# Fitting a nanobody to an Anaerofustis aldolase/adducin family protein

This site on a class II aldolase/adducin family protein from Anaerofustis is largely polar. Its helices and loops mix acidic and basic side chains with a few nonpolar ones, so a binder must pack against it while compensating polar groups for the water they lose. All structures and outcomes here are computed rather than measured, and real binding may differ.

Target sequence: MSQNIQELREAICDVGRKMYDRQLCSTNDGNISIRLDDGNFLITPTGVSKGFMTPDMMCIVDKDGNLVEENGPWKGTSEFKLHYKIYQLRPDVNAVVHAHPLYGTVFAAANMPLDKPICTEAALNLGEIPVIKYGLPGTFEICGDIEDYVEYHDAVLMRYHGAVTFGPDVLTAYYRMESLEFIAQQEFAARAMGIVEKATIPQNVIDELYELRREKYSAPDSMGPHHIANKK

Starting nanobody: QLQLVESGGGLVQPGGSLRLSCEASGSTISTYYMAWYRQAPGKQRELVAWILPRGRASYADSVKGRFTISRDNAKNTVYLQMNSLRPEDTAIYYCAARDVRSPSLEDHWGKGTPVTVSS

Co-folded model of the target and the binder:
Amino acid sequence: MSQNIQELREAICDVGRKMYDRQLCSTNDGNISIRLDDGNFLITPTGVSKGFMTPDMMCIVDKDGNLVEENGPWKGTSEFKLHYKIYQLRPDVNAVVHAHPLYGTVFAAANMPLDKPICTEAALNLGEIPVIKYGLPGTFEICGDIEDYVEYHDAVLMRYHGAVTFGPDVLTAYYRMESLEFIAQQEFAARAMGIVEKATIPQNVIDELYELRREKYSAPDSMGPHHIANKK
Amino acid sequence: QLQLVESGGGLVQPGGSLRLSCEASGSTISTYYMAWYRQAPGKQRELVAWILPRGRASYADSVKGRFTISRDNAKNTVYLQMNSLRPEDTAIYYCAARDVRSPSLEDHWGKGTPVTVSS
Repeated sequence: MSQNIQELREAICDVGRKMYDRQLCSTNDGNISIRLDDGNFLITPTGVSKGFMTPDMMCIVDKDGNLVEENGPWKGTSEFKLHYKIYQLRPDVNAVVHAHPLYGTVFAAANMPLDKPICTEAALNLGEIPVIKYGLPGTFEICGDIEDYVEYHDAVLMRYHGAVTFGPDVLTAYYRMESLEFIAQQEFAARAMGIVEKATIPQNVIDELYELRREKYSAPDSMGPHHIANKK
Repeated sequence: QLQLVESGGGLVQPGGSLRLSCEASGSTISTYYMAWYRQAPGKQRELVAWILPRGRASYADSVKGRFTISRDNAKNTVYLQMNSLRPEDTAIYYCAARDVRSPSLEDHWGKGTPVTVSS
């Protein structure tokens, strides 16, 4: 249960480099947070490329986003309200990753959920990925209607903005973002080839995969992927 | 004006079982995150189990596999089934609720029900 803050600072930097190298972020966009044992949060600074961070640049903030201690010139991300709402609704989540994945953001902008699964691993791990309503960045509105999805989804697209993923640790949250972008590329390719209906996993196979996942994770608190409720 | 009333606490031997209930009034719980917390003497209140509006449940590591949270929205009630009880589970158990759509995400609390596990 003890938490090594320096190791967490290094982990955020490593994920930031991966996000930058894989073009999940451009320039200074994106942000990462980790829930700390004392109820505070470790978050990325605003105005810094996530590919060029050093551990000392991370900010420790309280639930309101206020610095808990002096942190040199570094101020925490203005998008922390999104992270905090996820933490509030998912006590099992200990890390949140927000990025602007190239393909994922296009689907988000078009209000097109990622609901045409092509790969069984993606269906098992993430299932369908919904689009939450547009909300003004830097305000509470950035959260859109995420409360309608956060219960059964670990990844969401954000209309006109990007995506957010979350998990029990920062590497899992990052892998979900990487997977989201890979899924978006697959669906884009299938649509461009005109084969999306042929390539999409049939519902009976999806049902079998979900039964397998439920069986393996047995507990009601499984974070397994689900279908998007009340599609429009 | 959501009000929460816990019941079902009591004295039980190690290895025994109890079922706690949290009955809500003043508002329906259909959009509420519902949770059980506990507070042992001299310790901070800790989250034990929680259940989201559509039924996704999660647990603290210390109770996984032994406790089950459930909700019955028609009865406006949340339950905590506690099996294989241990002396360290001794605490006052509190029901809490948070409207997932509220911007403040402010918690509502019951008054608690005591649970004692001892031989």

Numbering is sequential along each chain, with no antibody scheme. Each round alters the baseline, the best design so far.

## 1. Positions 56 and 59

The binder's CDR2 takes arginine 56 to lysine and tyrosine 59 to isoleucine. Arg56 lies against target Arg90, Glu151 and Tyr152, while Tyr59 grazes target Pro220. Benchmarked against the baseline, the variant ranks about equally for predicted binding and is set aside.

Lys56 keeps the same neighbors, suggesting that another long, positive side chain can serve here. Ile59 makes no lasting contact.

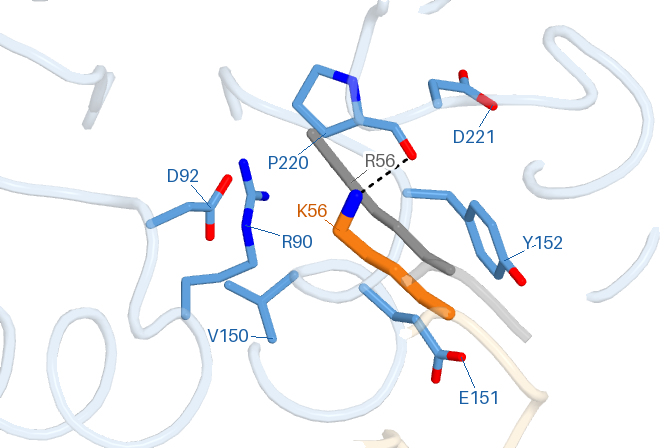
Arginine 56 (gray) to lysine (orange), with target residues in blue, including Arg90, Glu151 and Tyr152. These views use one predicted model apiece and draw its polar contacts as dashes; the discussion ignores those that don't recur across predictions.

## 2. Position 33

The substitution is tyrosine 33 to leucine in CDR1, where the ring rests on target Pro91. According to the prediction, it makes the binder better at holding the target, and it joins the baseline.

Leu33 touches both Leu89 and Pro91 of the target, although binder Val100 and Pro103 lose contacts. A compact aliphatic group probably suits this nonpolar patch better than a phenol.

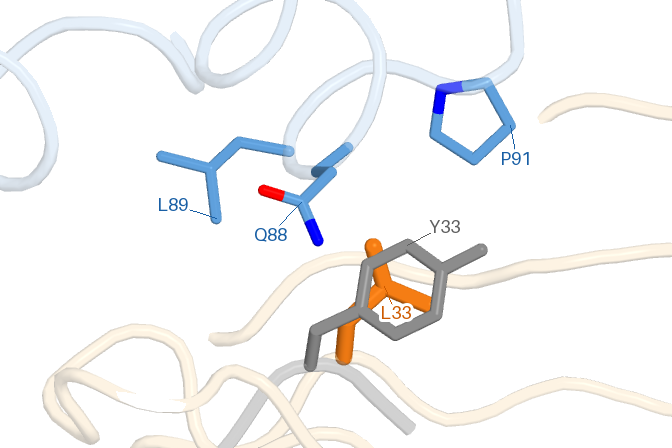
Tyrosine 33 to leucine, beside target Gln88, Leu89 and Pro91.

## 3. Positions 58 and 105

This round pairs serine 58 to asparagine in CDR2 with leucine 105 to glycine in CDR3. Ser58 hydrogen-bonds to target Asp221, and Leu105 covers target Lys85, Gln88 and Leu89. The binder bearing both is expected to stick worse than the baseline, and neither is kept.

Asn58 only brushes target Asp92, and Gly105 scarcely reaches Gln88. New contacts elsewhere in CDR3 apparently cannot offset the lost bond and packing.

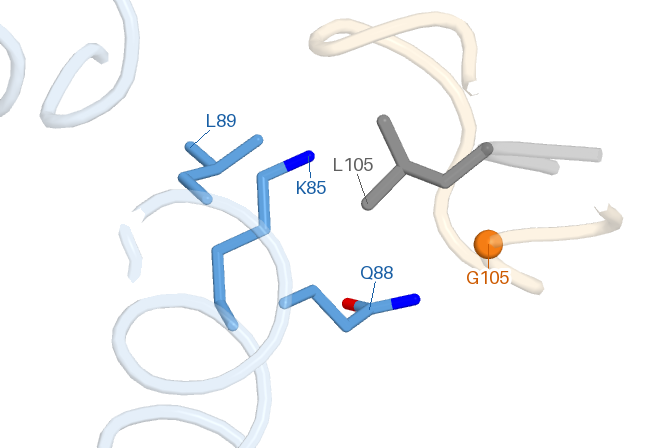
Leucine 105 to glycine, facing target Lys85, Gln88 and Leu89.

## 4. Positions 31 and 52

Next come threonine 31 to aspartate in CDR1 and leucine 52 to glycine in CDR2. Thr31 has no stable target contact, while Leu52 leans on target Glu151. In this model, the pair appears to improve binding, and both are carried forward.

Asp31 also lacks a partner, and Gly52 hardly meets Glu151. Binder Trp50 gains packing against target Arg90, and binder Arg56 gains a backbone hydrogen bond to target Tyr152 but loses a salt bridge to Asp154. Removing bulk may let CDR2 settle, though neither substitution is tested alone.

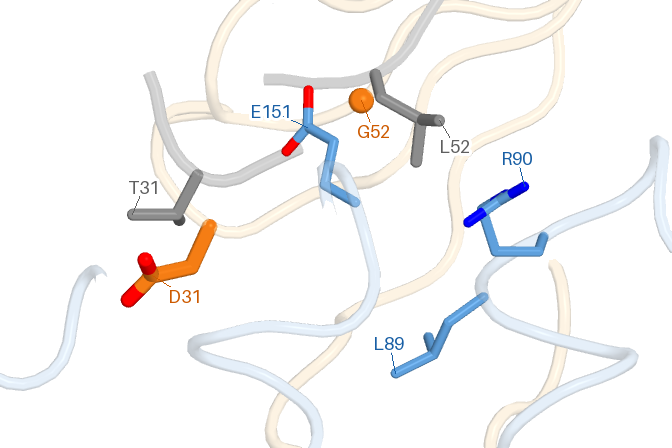
Leucine 52 to glycine and threonine 31 to aspartate, with target Leu89, Arg90 and Glu151.

## 5. Positions 33 and 52

Leucine 33 to tyrosine and glycine 52 to leucine restore two starting residues. Leu33 sits on target Leu89 and Pro91, and Gly52 skims target Glu151. Against the target, this form is predicted to perform far worse than the baseline, which stands.

Tyr33 still reaches both nonpolar residues and Leu52 regains Glu151, but binder Trp50 and Arg98 lose packing. The bulkier pair may hinder its neighbors. Asp31 remains, so it cannot sustain the earlier gains by itself.

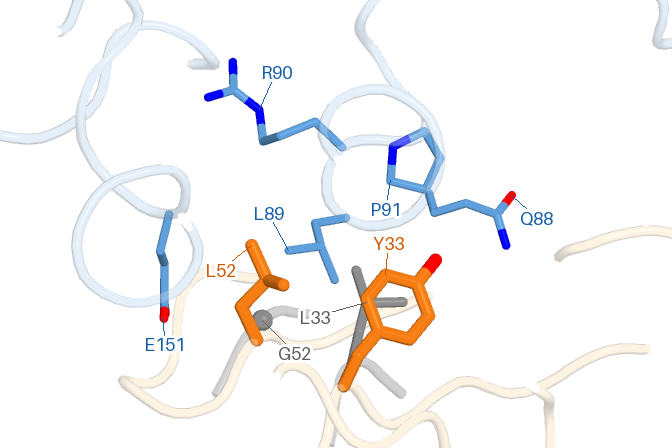
Leucine 33 to tyrosine and glycine 52 to leucine, near target Leu89, Pro91 and Glu151.

## 6. Positions 56 and 105

The substitutions are arginine 56 to glycine and leucine 105 to valine. Arg56 now forms a salt bridge with target Asp92 and lies along Glu151 and Tyr152. Leu105 meets target Tyr84, Lys85 and Gln88. The variant ranks below the baseline for predicted binding and is dropped.

The binder shifts position. Gly56 retains only hydrogen bonds from its backbone, and Val105 exchanges target Lys85 for Lys63. Either shortened side chain could be responsible.

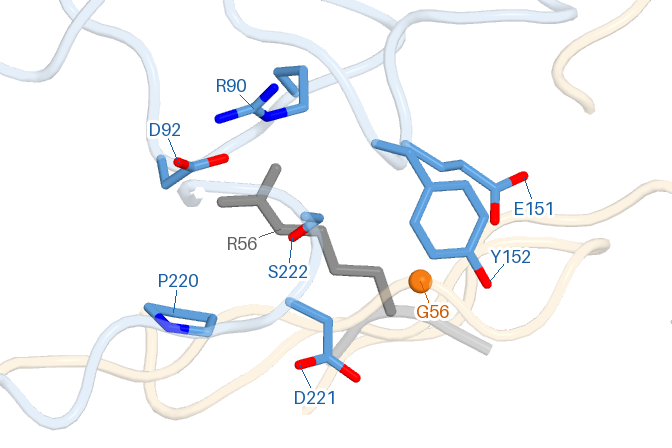
Arginine 56 to glycine, with target Arg90, Asp92, Glu151 and Tyr152.

## 7. Position 53

Proline 53 to leucine alters a CDR2 residue in faint contact with target Glu151. According to the prediction, the binder holds the target about as well as before, so proline stays.

Leu53 hydrogen-bonds to Glu151 through its backbone and CDR3 adds contacts, while binder Leu33 and Trp50 lose some packing. These changes may cancel.

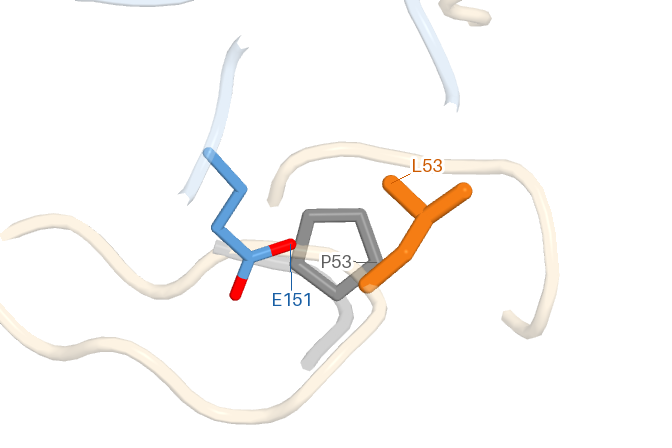
Proline 53 to leucine, next to target Glu151.

## 8. Positions 52 and 105

Glycine 52 to isoleucine accompanies leucine 105 to glutamine. Gly52 lies at the edge of target Glu151, and Leu105 rests against target Tyr84, Lys85 and Gln88. The binder bearing both is predicted to stick far worse than the baseline and is discarded.

No reliable bound arrangement emerges, so contacts cannot explain the result. Crowding at 52 and lost hydrophobicity at 105 are both possible.

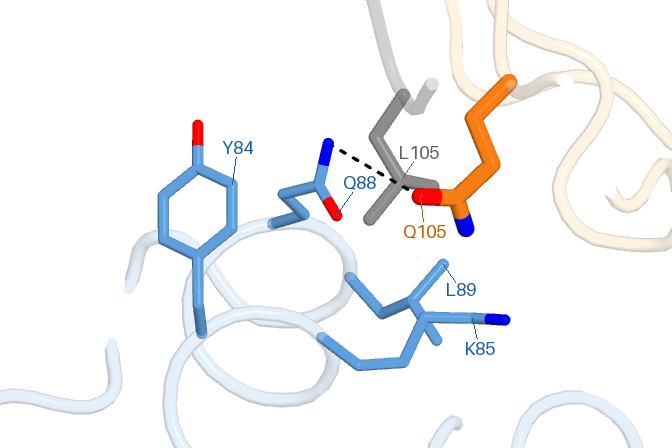
Leucine 105 to glutamine, with target Tyr84, Lys85, Gln88 and Leu89.

## 9. Positions 34 and 102

This round combines methionine 34 to phenylalanine in CDR1 with serine 102 to glycine in CDR3. Neither original residue consistently touches the target. In this model, the pair appears to leave the binder better at binding, and both enter the baseline.

The new residues have no steady contacts either. However, binder Trp50 gains a hydrogen bond to target Asp92, and the backbone of binder Leu105 gains one to target Gln88. The benefit is probably indirect, through internal packing or loop geometry, and cannot be assigned to either substitution.

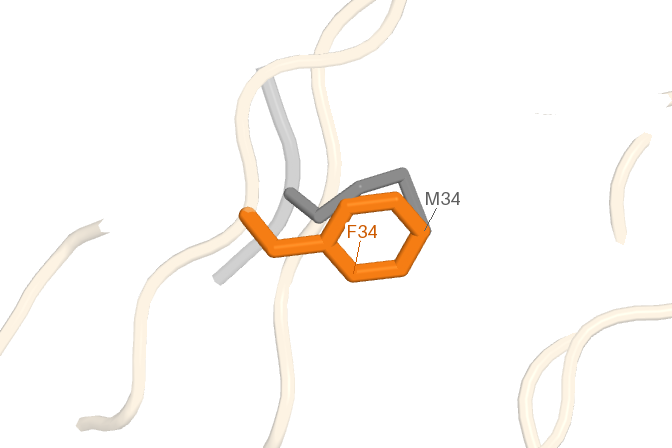
Methionine 34 to phenylalanine, with no target residue close enough to show.

## 10. Positions 101 and 105

CDR3 takes arginine 101 to alanine and leucine 105 to glutamine. Arg101 forms salt bridges with target Glu147 and Asp148, while Leu105 presses against target Lys85 and Gln88. This form performs far worse than the baseline in the prediction and is not retained.

Ala101 loses the acidic pair, and Gln105 keeps its backbone bond to Gln88 without the packing. Both charge pairing and nonpolar coverage may matter.

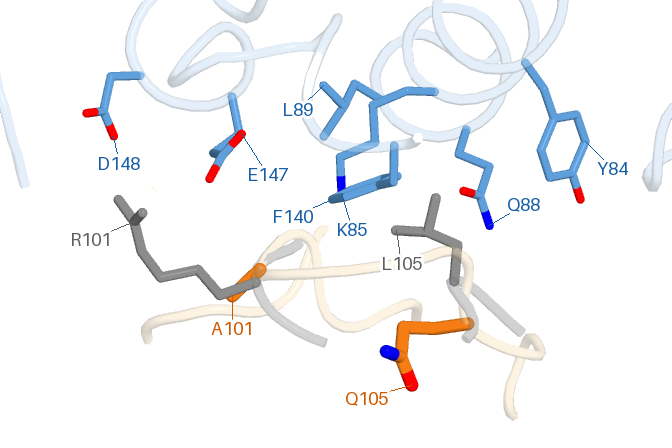
Arginine 101 to alanine and leucine 105 to glutamine, with target Lys85, Gln88, Glu147 and Asp148.

## 11. Positions 98 and 105

Arginine 98 to glutamine joins leucine 105 to isoleucine in CDR3. Both original residues lie against target Gln88, and Arg98 hydrogen-bonds to its backbone. Benchmarked against the baseline, the variant ranks far lower for computed binding and is dropped.

Gln98 keeps the packing but loses the bond, and Ile105 hardly reaches Gln88. Isoleucine is as nonpolar as leucine, so its poor contact hints that shape matters too.

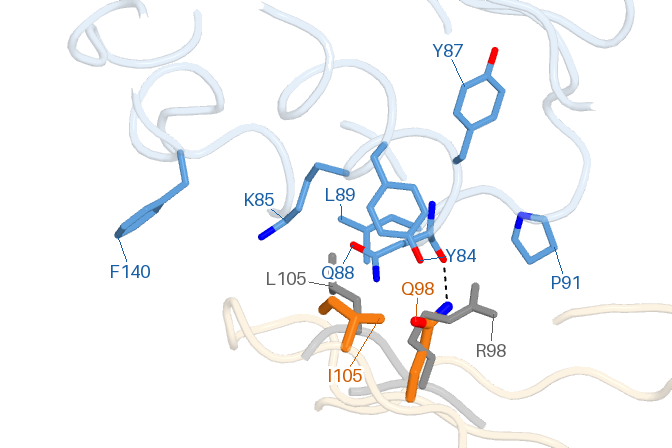
Arginine 98 to glutamine and leucine 105 to isoleucine, around target Lys85 and Gln88.

## 12. Positions 56 and 98

The substitutions are arginine 56 to leucine and arginine 98 to lysine. Arg56 pairs with target Asp92 and bonds to the Glu151 backbone, while Arg98 engages target Gln88. According to the prediction, they make the binder worse at holding the target, so both arginines stay.

Lys98 preserves its predecessor's contacts. Leu56 still packs but loses the salt bridge and side-chain hydrogen bond, making it the likelier, though unproven, cause.

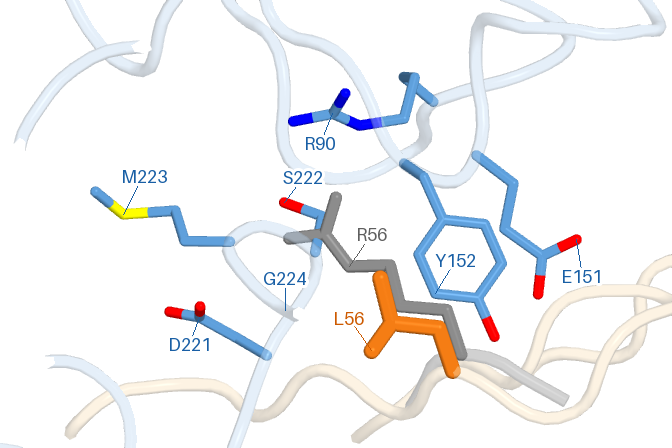
Arginine 56 to leucine, among target Arg90, Glu151, Tyr152 and Ser222.

## 13. Positions 53 and 98

Proline 53 to glutamine comes with arginine 98 to tyrosine. Pro53 grazes target Glu151, and Arg98 bonds to the target's Gln88 backbone. The resulting binder is expected to stick worse than the baseline and is set aside.

Gln53 gains the backbone bond that leucine made without benefit in round 7, while Tyr98 nearly loses Gln88. The rigid ring probably cannot reproduce arginine's flexible reach.

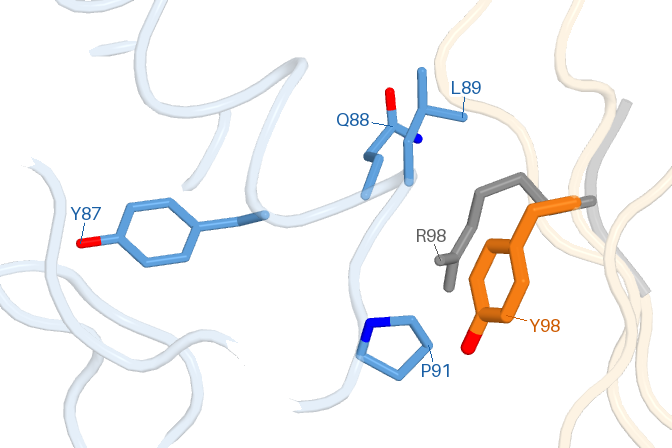
Arginine 98 to tyrosine, near target Tyr87, Gln88, Leu89 and Pro91.

## 14. Positions 33 and 105

This round tries leucine 33 to phenylalanine and leucine 105 to phenylalanine. Leu33 covers target Leu89 and Pro91, and Leu105 covers target Lys85 and Gln88. In this model, the pair appears to leave binding far worse, and the leucines remain.

Phe33 trades Pro91 for target Val150 and Glu151, and Phe105 adds target Tyr84 and Phe140. Binder Arg101 loses its bridge to target Asp148. The rings touch more residues but may distort the surrounding fit.

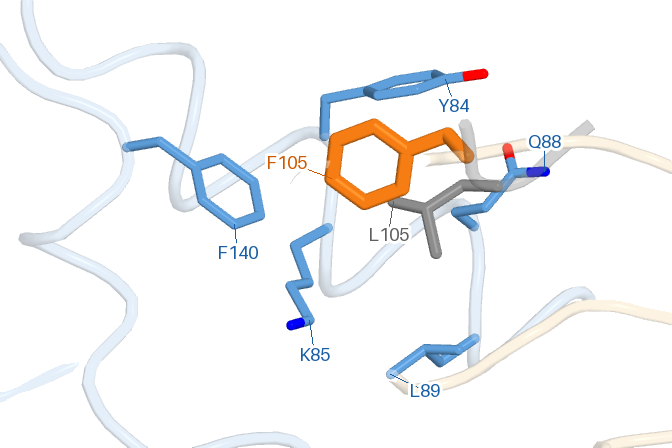
Leucine 105 to phenylalanine, with target Tyr84, Lys85, Gln88 and Phe140.

## 15. Positions 57 and 105

Alanine 57 to proline in CDR2 accompanies leucine 105 to glycine. Ala57 brushes target Asp221 and Ser222, while Leu105 sits against target Lys85 and Gln88. This form is predicted to perform far worse than the baseline and is discarded.

Pro57 loses contact, Gly105 retains little, and the binder shifts, costing its Leu33 and Trp50 some interactions. Proline may strain CDR2, compounding the loss of leucine's packing.

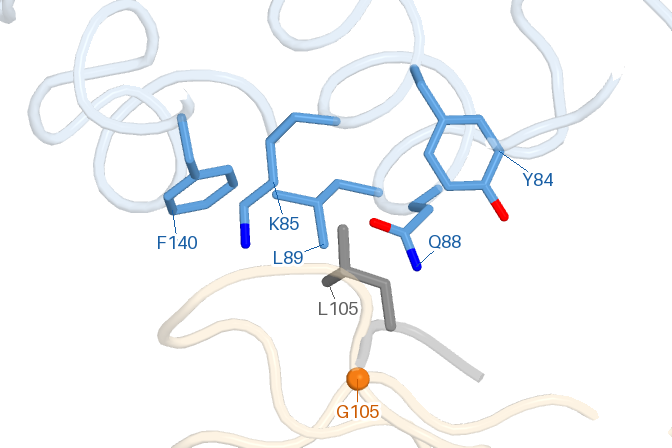
Leucine 105 to glycine, opposite target Tyr84, Lys85 and Gln88.

## 16. Positions 57 and 59

CDR2 takes alanine 57 to valine and tyrosine 59 to isoleucine. Ala57 lightly meets target Asp221 and Ser222, and Tyr59 has no steady partner. The variant ranks about level with the baseline for predicted binding and is not adopted.

Val57 only skims target Pro220 and Asp221, and Ile59 remains unengaged. Both positions seem peripheral.

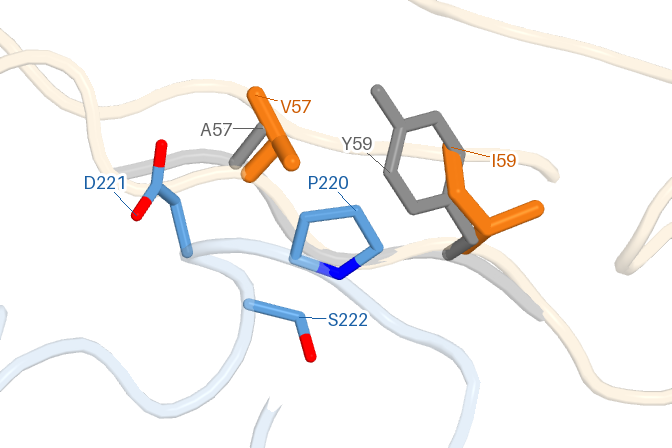
Alanine 57 to valine and tyrosine 59 to isoleucine, near target Pro220, Asp221 and Ser222.

## What the target asks of a binder

The best design comes from round 9 and ranks far above the start in predicted binding. It carries Asp31, Leu33, Phe34, Gly52 and Gly102.

Final nanobody: QLQLVESGGGLVQPGGSLRLSCEASGSTISDYLFAWYRQAPGKQRELVAWIGPRGRASYADSVKGRFTISRDNAKNTVYLQMNSLRPEDTAIYYCAARDVRGPSLEDHWGKGTPVTVSS

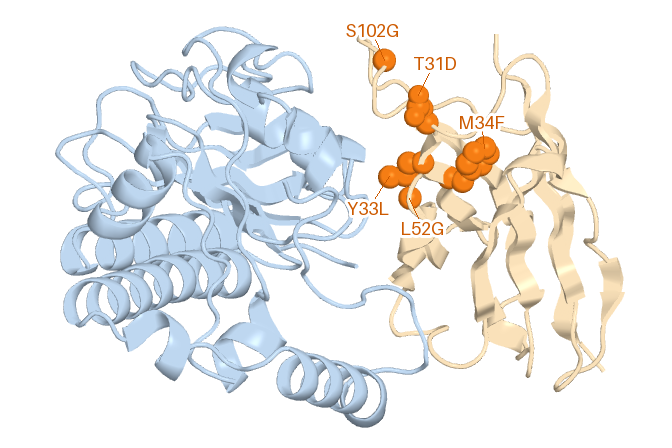
The final complex, with the target pale blue, the binder pale orange and side chains that differ from the start as orange spheres.

The predictions favor leucine at binder position 33, over target Leu89 and Pro91, with binder Leu47, Trp50 and Val100 sharing that patch. In CDR2, they favor backbone hydrogen bonds from residues 54 to 56 to the target's Glu151–Tyr152 segment, with glycine at 52 and a long, positive side chain at 56.

In CDR3, the favored arrangement has Arg98 bonding to the target's Gln88 backbone, Arg101 pairing with target Glu147 and Asp148, and Leu105 covering target Lys85 and Gln88. Phe34 and Gly102 appear to help as a pair from outside the interface.

The predictions disfavor aromatic rings at 33, renewed bulk at 52 and uncharged replacements at 56, 98 or 101. Every variant replacing Leu105 also falls behind. These warnings rest mostly on paired substitutions, so each residue's share remains uncertain.